The target was the AlpA family phage regulatory protein from Cupriavidus.

Target sequence: MQSPSTAYFDAHDLAVILKVTPAAVVRRSKRRPHTLPAPAPAPAHLGPRFPLRWRQADVDVWLTERASPHQDE

Starting antibody Fv, with its heavy chain (HC) and light chain (LC) each numbered sequentially: VH: QVQLVQSGAEVKKPGSSVKVSCKASGYSSYSQILHWVRQAPGQGLEWMGWILIRKGFTQYNEKFKGRVTITADKSTSTAYMELSSLRSEDTAVYYCARDQINSFYWGQGTTVTVSS VL: DIQMTQSPSSLSASVGDRVTITCKASQNINDYLAWYQQKPGKAPKSLISSASSLQSGVPSRFSGSGSGTDFTLTISSLQPEDFATYFCQQNGPGISTFGQGTKVEIK

Co-folded model of the target and the binder:
């Protein structure tokens, strides 16, 4: 049942789920972070420029708990 | 540009399982959400679940939880829906549909008949 | 779980009439609302996405409006080929839900 790709989604994966562009996901993560699941922290040794990513389990929980997603803007 | 071609009609006995396939042709099958929707004779549309094909991540209608499994094989651009423990009320046309920004692009449908 | 309720369940109208079909969501779905047309024996066809965006190849007599919980599909001048059943769908992130359908008969 569970796939080992359980680690992470990127902005493109979230964009598909949210039905927006990847750029909109990135803008929303900075401007309105409460409207998205919390991103996974960057690994400490790779610093703040590490690409945004989300744990698959956190996305699953977020989708399960929300009946009506917040509109970007 | 993308066509969704589903496997052929099936006649099944109660208690058995059915697995319907949906093959995408064209250029952009591998980063999309694919839905499964069914329609019993004379009835409306009933959403069953979706899969994010790239990651194998699924969401299901709770009505079918435990009986439906949606999978995908990226190497063949094919998604599958398996429904187990079939009952006569599962007789329906089963559609796959590609999600394109808040709208569906539909396969041709697969008729599944469950009868003794 | 989001319920979608269409009104009316069926209607009869003459060629040239303005037809209005409504769809009400049990909670705010922003503009994650699509409209489909289905003729007997055929797969559904997309008409409207994002509440008001007309799909390519769909005649301009079709229009959609609304946001939040109350949505409307309008056919400004009914044509004989518009005999069909119409469905609304909420298609936000997560689960999706269809309305029960509205059958439009031409008289």
């Amino acid at each position: 049942m569970q796939s080992p790709s359980t680690a992470y989604f990127d902005a493109h994966d979230l964009a598909v789920i949210l039905k927006v562009t990847p750029a909109a996901v990135v803008r929303r993560s900075k401007r309105r972070p409460h409207t998205l699941p919390a991103p996974a922290p960057a690994p400490a040794h790779l610093g703040p420029r590490f690409p945004l990513r989300w744990r698959q389990a956190d996305v699953d929980v977020w989708l399960t708990e929300r009946a009506s997603p917040h509109q970007d803007e | 540009q993308v066509q969704l071609v589903q496997s052929g009609a099936e006649v099944k006995k109660p208690g058995s399982s059915v697995k319907v396939s949906c093959k995408a042709s064209g250029y952009s099958s591998y980063s999309q959400i694919l839905h499964w929707v069914r329609q019993a004779p004379g009835q409306g549309l009933e959403w069953m679940g979706w899969i994010l094909i790239r990651k194998g991540f699924t969401q299901y209608n709770e009505k079918f939880k435990g009986r439906v499994t949606i999978t995908a094989d990226k190497s063949t651009s094919t998604a599958y829906m398996e429904l187990s423990s079939l009952r006569s009320e599962d007789t329906a046309v089963y559609y796959c549909a590609r999600d394109q920004i808040n709208s569906f692009y539909w396969g041709q449908g697969t008729t599944v008949t469950v009868s003794s | 779980d989001i319920q979608m309720t269409q009104s009316p369940s069926s209607l009869s109208a003459s060629v040239g009439d303005r037809v209005t079909i409504t769809c009400k969501a049990s909670q705010n779905i922003n503009d994650y609302l699509a409209w489909y047309q289905q003729k007997p024996g055929k797969a559904p066809k997309s008409l409207i996405s994002s509440a008001s965006s007309l799909q390519s190849g769909v005649p301009s007599r079709f229009s959609g409006s609304g946001s939040g919980t109350d949505f409307t599909l309008t056919i400004s001048s009914l044509q004989p080929e518009d005999f069909a059943t119409y469905f609304c769908q909420q298609n936000g992130p997560g689960i999706s839900t269809f309305g029960q359908g509205t059958k439009v008969e031409i008289k």

Nothing was measured in a laboratory: every structure and every outcome was a computed prediction.

## Candidate 1

The variant carrying HC R54->N and HC D99->P was predicted to be strongly affinity-lowering. In the starting design, HC R54 in CDR-H2 formed salt bridges with target D10 and D13, while HC D99 in CDR-H3 paired with target K19. Both charges were removed, and proline may also have distorted its loop, but the variant could not be placed reliably on the target. The starting design remained the current lead.

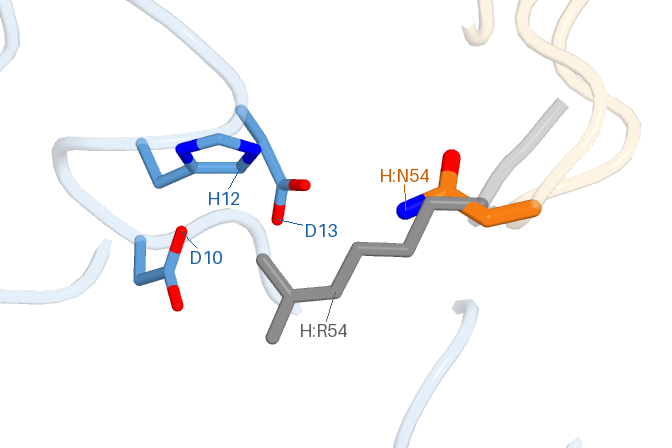
HC R54->N beside target D10, H12 and D13, with the old side chain gray, the new one orange and the target residues blue. Dashes in these pictures mark polar contacts in a single prediction; some don't hold up in repeat predictions, and the text doesn't count them.

## Candidate 2

HC Q32->F, HC L52->I and HC D99->S together appeared detrimental to predicted binding. HC position 32 only grazed target V16 with either side chain. Isoleucine at HC 52 kept leucine's packing against target I17 but lost V16, and HC F57 slipped off target I17. Serine at HC 99, short and neutral, gave up the salt bridge to target K19. Any of these losses may have contributed, and the mutations were dropped.

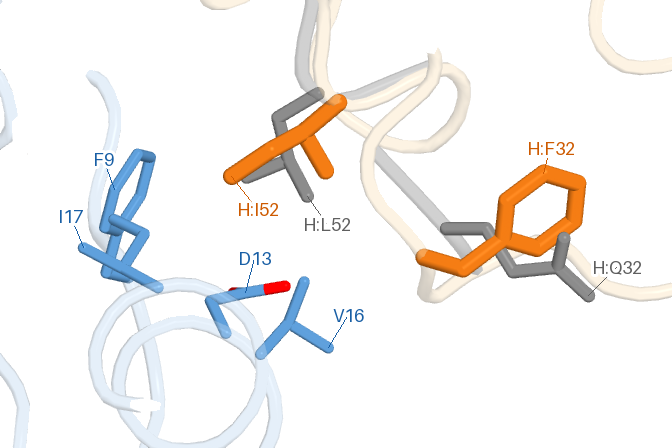
HC L52->I and HC Q32->F with target F9, D13, V16 and I17.

## Candidate 3

The entry combining HC S31->P and LC N30->W showed essentially no predicted change from the current lead. Proline gave up a faint contact with target V16. In CDR-L1, where asparagine had brushed target P69 and H70, tryptophan lay against R66, S68 and H70. HC L52 and HC F57 meanwhile lost their packing on target I17, so gains and losses may have cancelled. Neither mutation was kept.

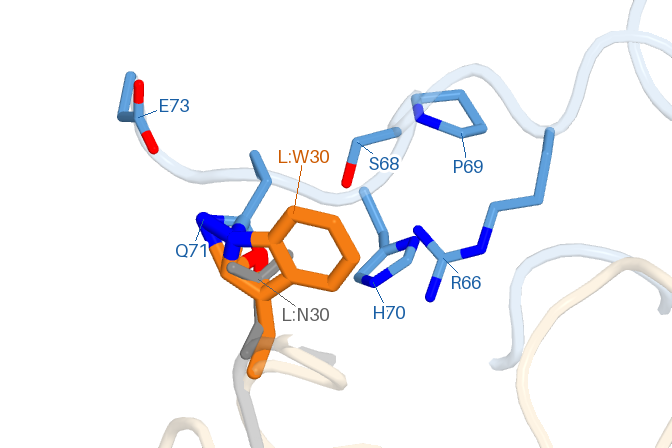
LC N30->W among target R66, S68, P69 and H70.

## Candidate 4

HC K55->F with HC I101->Y left the binder's modelled hold on the target about as it was. Lysine had supplied a hydrogen bond to the target Y8 backbone and a salt bridge to D13. Phenylalanine could make neither, but it still packed against target F9 and D13 and reached Q56, perhaps in compensation. HC 101 lost only a marginal contact with target K19. The current lead stood.

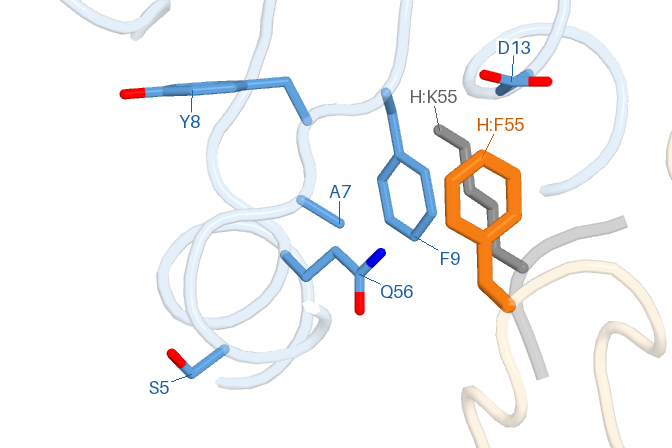
HC K55->F near target Y8, F9, D13 and Q56.

## Candidate 5

The variant with HC I33->R, LC Q27->F and LC Y32->R was computed to be affinity-lowering. In CDR-H1, HC 33 traded nonpolar packing on target V16 for a hydrogen bond to the I17 backbone. LC 27 exchanged its hydrogen bond and packing at target A67 for packing on P69. LC 32 left target L18, K19 and P69 to pair with D72. The new polar contacts apparently did not repay what was lost, and the candidate was set aside.

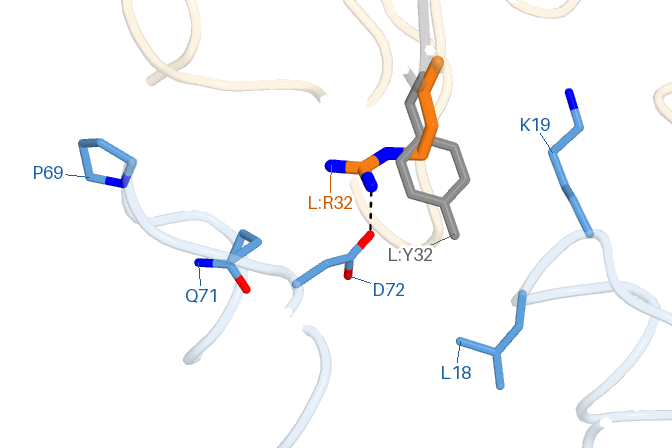
LC Y32->R with target L18, K19, P69 and D72.

## Candidate 6

HC S31->T, HC F57->P and HC N102->D appeared severely detrimental to predicted binding, and no dependable complex emerged. HC S31 and HC N102 had made little or no contact, whereas HC F57 in CDR-H2 had rested against target F9, I17, Q56, D60 and L63. Replacing that broad aromatic ring with a backbone-constraining proline was the likeliest cause, though it was not tested alone. Nothing was carried forward.

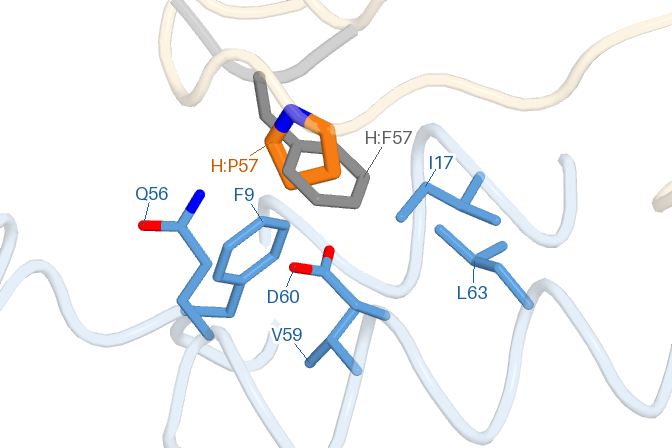
HC F57->P beside target F9, I17, Q56, D60 and L63.

## Candidate 7

The entry with HC S31->P, HC R54->I and HC N102->D was a predicted regression from the current lead. Neither the proline nor the aspartate made a lasting contact. Isoleucine at HC 54 merely skimmed target D13, where arginine had bridged both D10 and D13. This suggested that the acidic pair favored a positive partner, although the accompanying mutations could also have mattered. All three were discarded.

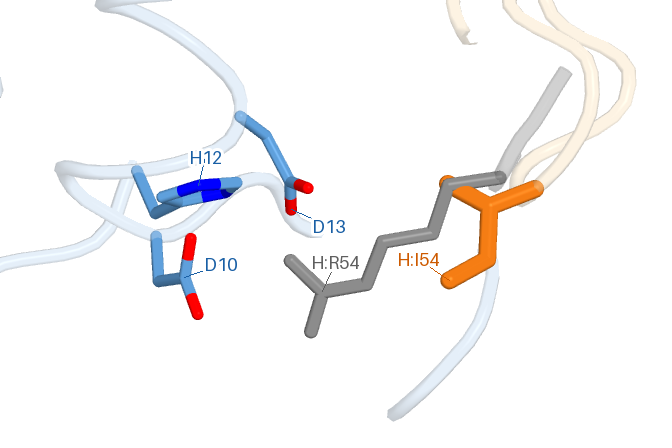
HC R54->I next to target D10, H12 and D13.

## Candidate 8

HC K55->R, LC N30->S and LC N91->D left the predicted hold much as it had been. Arginine kept lysine's contacts and added a salt bridge to target D10. In CDR-L3, aspartate kept a backbone hydrogen bond to target K19 and added a salt bridge to it. LC 30 lost its faint contacts, and HC F57 its packing on target I17. The extra charge pairs brought no evident net benefit, and the current lead was retained.

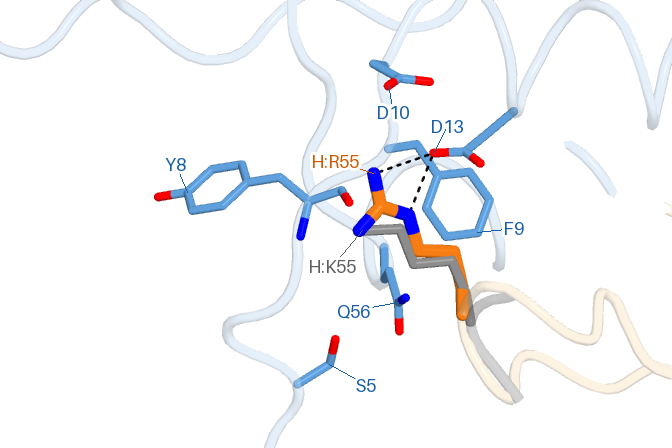
HC K55->R with target Y8, F9, D10 and D13.

## Candidate 9

The variant carrying HC S31->R and HC Q59->R was predicted to be affinity-enhancing. Serine in CDR-H1 had scarcely reached target V16, but arginine formed salt bridges with D10 and D13 and leaned on H12. In CDR-H2, glutamine had hydrogen-bonded to target D60 and packed against L63. Arginine there kept the packing, formed a salt bridge with target D60, and hydrogen-bonded to its backbone and to T64.

Both mutations thus brought a long, positive side chain to an acidic site, plausibly outweighing the loss of the salt bridge between HC K55 and target D13. Their separate contributions were unresolved, and both passed into the new current lead.

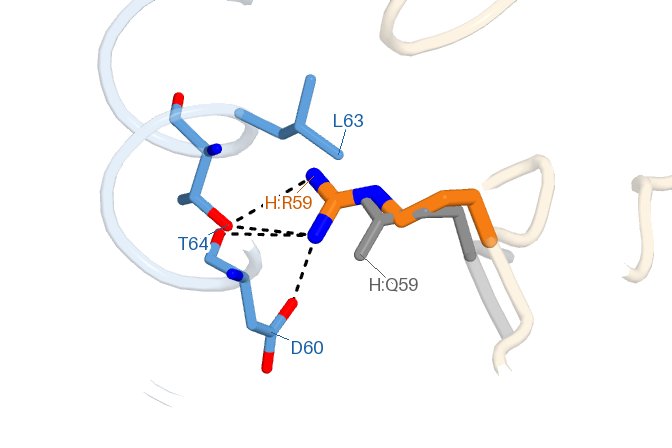
HC Q59->R alongside target D60, L63 and T64.

## Candidate 10

HC I33->Y with LC N28->L appeared highly detrimental to modelled binding. Isoleucine had covered target V16 and I17, whereas tyrosine lay against K19 instead. LC 28 changed little, going from no stable contact to a light touch on target S68. The bulky ring probably fitted the small aliphatic patch poorly, and a restored salt bridge from HC K55 to target D13 did not make up the difference. Both mutations were rejected.

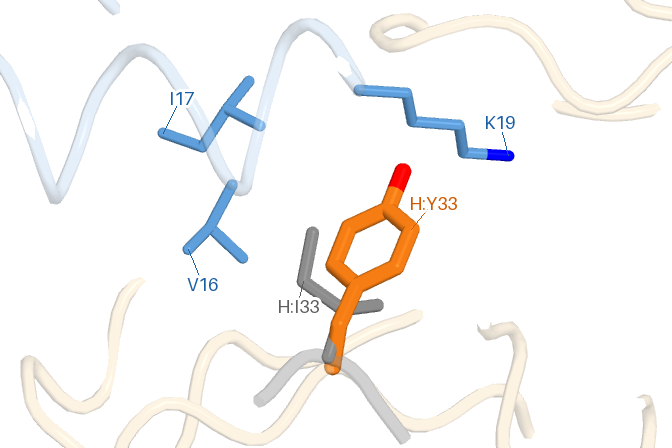
HC I33->Y near target V16, I17 and K19.

## Candidate 11

The entry pairing HC K55->R with LC G92->E brought no appreciable predicted change from the current lead. HC R55 gained salt bridges to target D10 and D13 but lost the hydrogen bond to Y8, and HC R31 lost its own bridges to the same aspartates. One arginine seemed simply to substitute for another. LC 92 stayed at the fringe of target K19, and neither mutation was adopted.

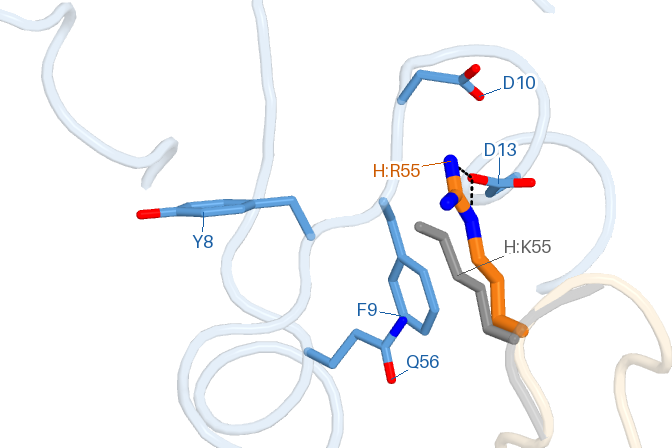
HC K55->R beside target Y8, F9, D10 and D13.

## Candidate 12

HC F57->V, LC N91->S and LC P93->V left the computed hold far looser. Phenylalanine had spanned target F9, I17, Q56, V59, D60 and L63, of which valine reached only F9. Nearby, HC R59 lost its salt bridge to target D60. The LC positions both gained contacts, a backbone hydrogen bond from 91 to target K19 and packing from 93 on target P69, so the smaller side chain at HC 57 was the probable cause. The current lead stood.

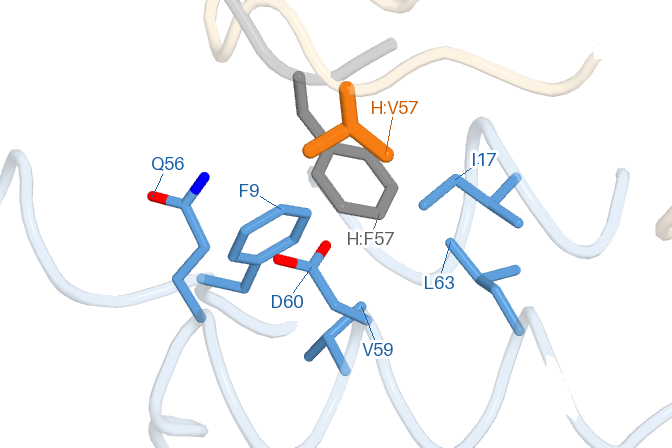
HC F57->V with target F9, I17, Q56, V59, D60 and L63.

## Candidate 13

The variant with HC I33->L and HC R59->Q was predicted to be roughly affinity-preserving. Leucine stayed on target V16 while releasing I17. Glutamine gave up the salt bridge to target D60 and the hydrogen bond to T64, but still hydrogen-bonded to D60 and packed against L63. This tolerance hinted that HC R31 mattered more in candidate 9, although the change at HC 33 blurred the comparison. The current lead kept HC I33 and HC R59.

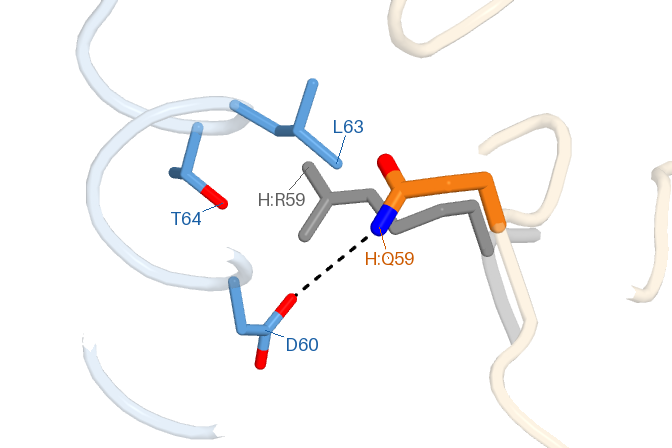
HC R59->Q next to target D60, L63 and T64.

## Candidate 14

HC R31->K, HC R59->E and HC D99->V appeared severely detrimental to predicted binding. With no trustworthy binding geometry, only the former contacts offered clues. Lysine conserved the charge facing target D10 and D13, but glutamate would have put an acid beside target D60, and valine removed the acid paired with target K19. Those two changes seemed the likelier causes, and the candidate was dropped.

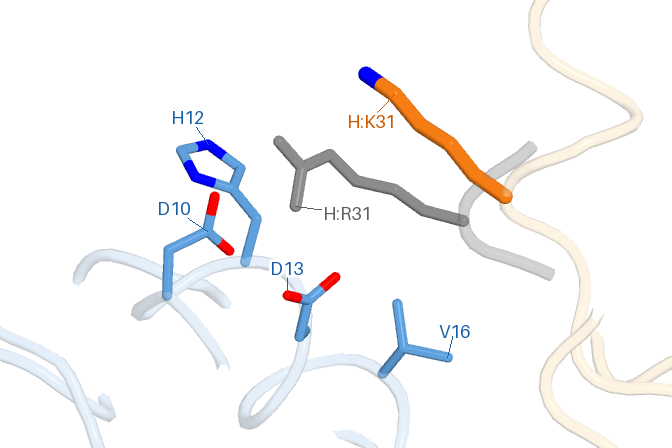
HC R31->K, with the variant laid onto the earlier design's pose, near target D10, H12, D13 and V16.

## Candidate 15

The entry combining HC R59->N, HC D99->L and LC G92->A was a large predicted regression from the current lead. Its placement on the target was too uncertain to assign contacts. Asparagine may have been too short to reach target D60 as arginine and glutamine had, and leucine could not form a salt bridge with target K19. Alanine replaced a glycine that had hardly touched the target, to unknown effect. None was kept.

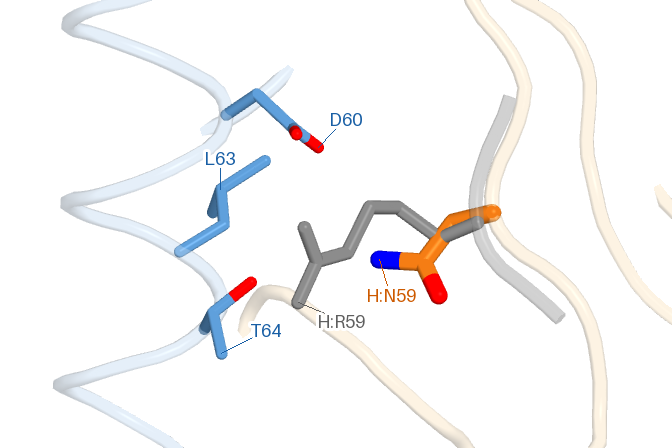
HC R59->N with target D60, L63 and T64.

## Candidate 16

HC R54->S, HC F57->P and HC D99->Q left the expected hold much looser. No credible complex was obtained. The mutations removed a partner of target D10 and D13, the ring lying across target F9, I17 and L63, and the charge facing target K19. Each position had figured in earlier setbacks, so the loss could not be assigned to one. The current lead was unchanged.

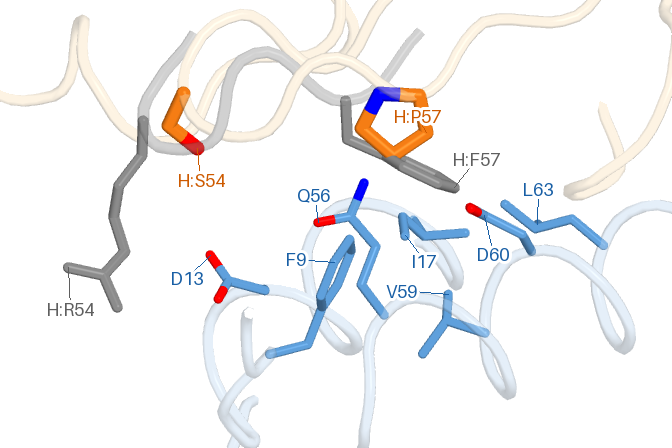
HC F57->P and HC R54->S among target F9, D13, I17, D60 and L63.

## Candidate 17

The variant carrying HC D99->E, HC N102->R and LC G92->E was computed to be affinity-enhancing. Glutamate at HC 99, a methylene longer than aspartate, kept the salt bridge to target K19 and also packed against it. In the same loop, HC 102 went from no lasting contact to packing on target K19 and hydrogen-bonding to its backbone, a way for arginine to engage a residue of like charge. LC E92 only grazed target K19 and R66.

Elsewhere, HC L52 gained packing on target F9, while LC Y32 lost its hydrogen bond to target L18 and LC P93 its packing on target I17. Closer enclosure of the lysine plausibly explained the gain, though no mutation was isolated. All three entered the current lead.

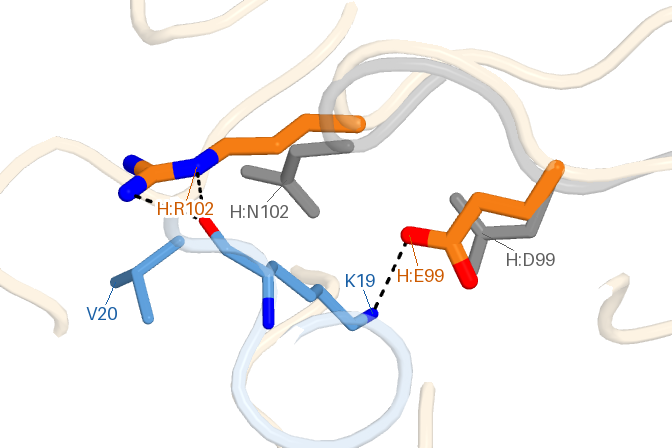
HC D99->E and HC N102->R beside target K19 and V20.

## Candidate 18

HC F57->L, HC R102->D and LC Y32->Q appeared strongly detrimental to modelled binding. Leucine, like valine before it, reached only target F9, leaving I17, D60 and L63, which suggested that hydrophobicity without the ring's breadth was insufficient. Aspartate at HC 102 lost contact with target K19, and glutamine at LC 32 only brushed that lysine where tyrosine had packed against it. Two regions were disturbed at once, and the mutations were discarded.

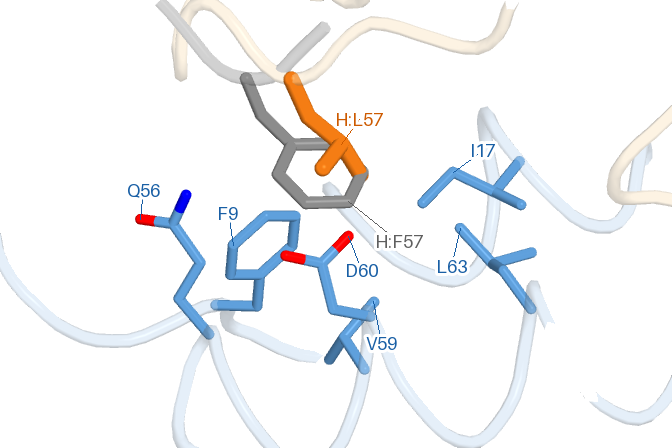
HC F57->L with target F9, I17, D60 and L63.

## The resulting design

Candidate 17 was the best design overall, carrying HC S31->R, HC Q59->R, HC D99->E, HC N102->R and LC G92->E. It was predicted to bind better than the starting design, with moderate confidence in the modelled interface.

Final sequence: VH: QVQLVQSGAEVKKPGSSVKVSCKASGYSSYRQILHWVRQAPGQGLEWMGWILIRKGFTRYNEKFKGRVTITADKSTSTAYMELSSLRSEDTAVYYCAREQIRSFYWGQGTTVTVSS VL: DIQMTQSPSSLSASVGDRVTITCKASQNINDYLAWYQQKPGKAPKSLISSASSLQSGVPSRFSGSGSGTDFTLTISSLQPEDFATYFCQQNEPGISTFGQGTKVEIK

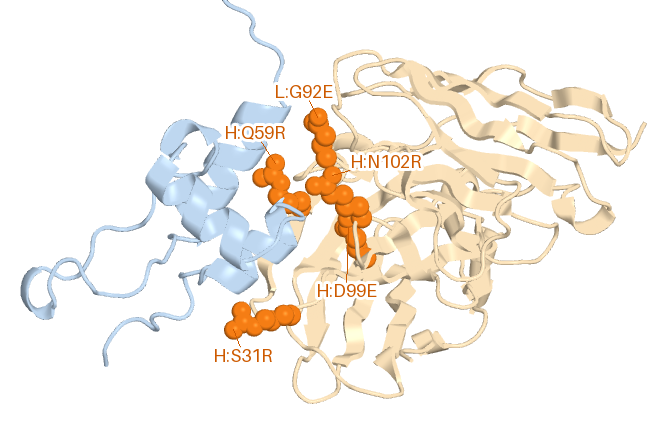
The whole final complex, with the target pale blue, the binder pale orange and the side chains that differ from the start as orange spheres.

## What the predictions favored

The predictions favored a nonpolar center flanked by complementary charges, supplied mostly by the HC. Because mutations always came in groups, each preference was an inference. The center called for phenylalanine at HC 57, across target F9, I17 and L63, and an aliphatic residue, isoleucine or leucine, at HC 33 against target V16. HC W50, HC L52 and LC P93 added packing around them.

On one flank, target D10 and D13 were well served by arginines at HC 31 and 54, while HC 55 accepted lysine, arginine or phenylalanine. Target D60 suited a long hydrogen-bond donor at HC 59, either arginine or glutamine. Target K19 favored an acid at HC 99, supported in the best design by arginine at HC 102, tyrosine at LC 32 and a backbone hydrogen bond from LC 91.

The predictions argued against removing the acid at HC 99 or the arginine at HC 54, shrinking HC 57, or placing tyrosine or arginine at HC 33. Candidates that replaced LC Y32 or put an acid at HC 59 or 102 also consistently fared worse. Extra packing near the target's C-terminus, or further salt bridges to residues already paired, did not reliably improve predicted binding.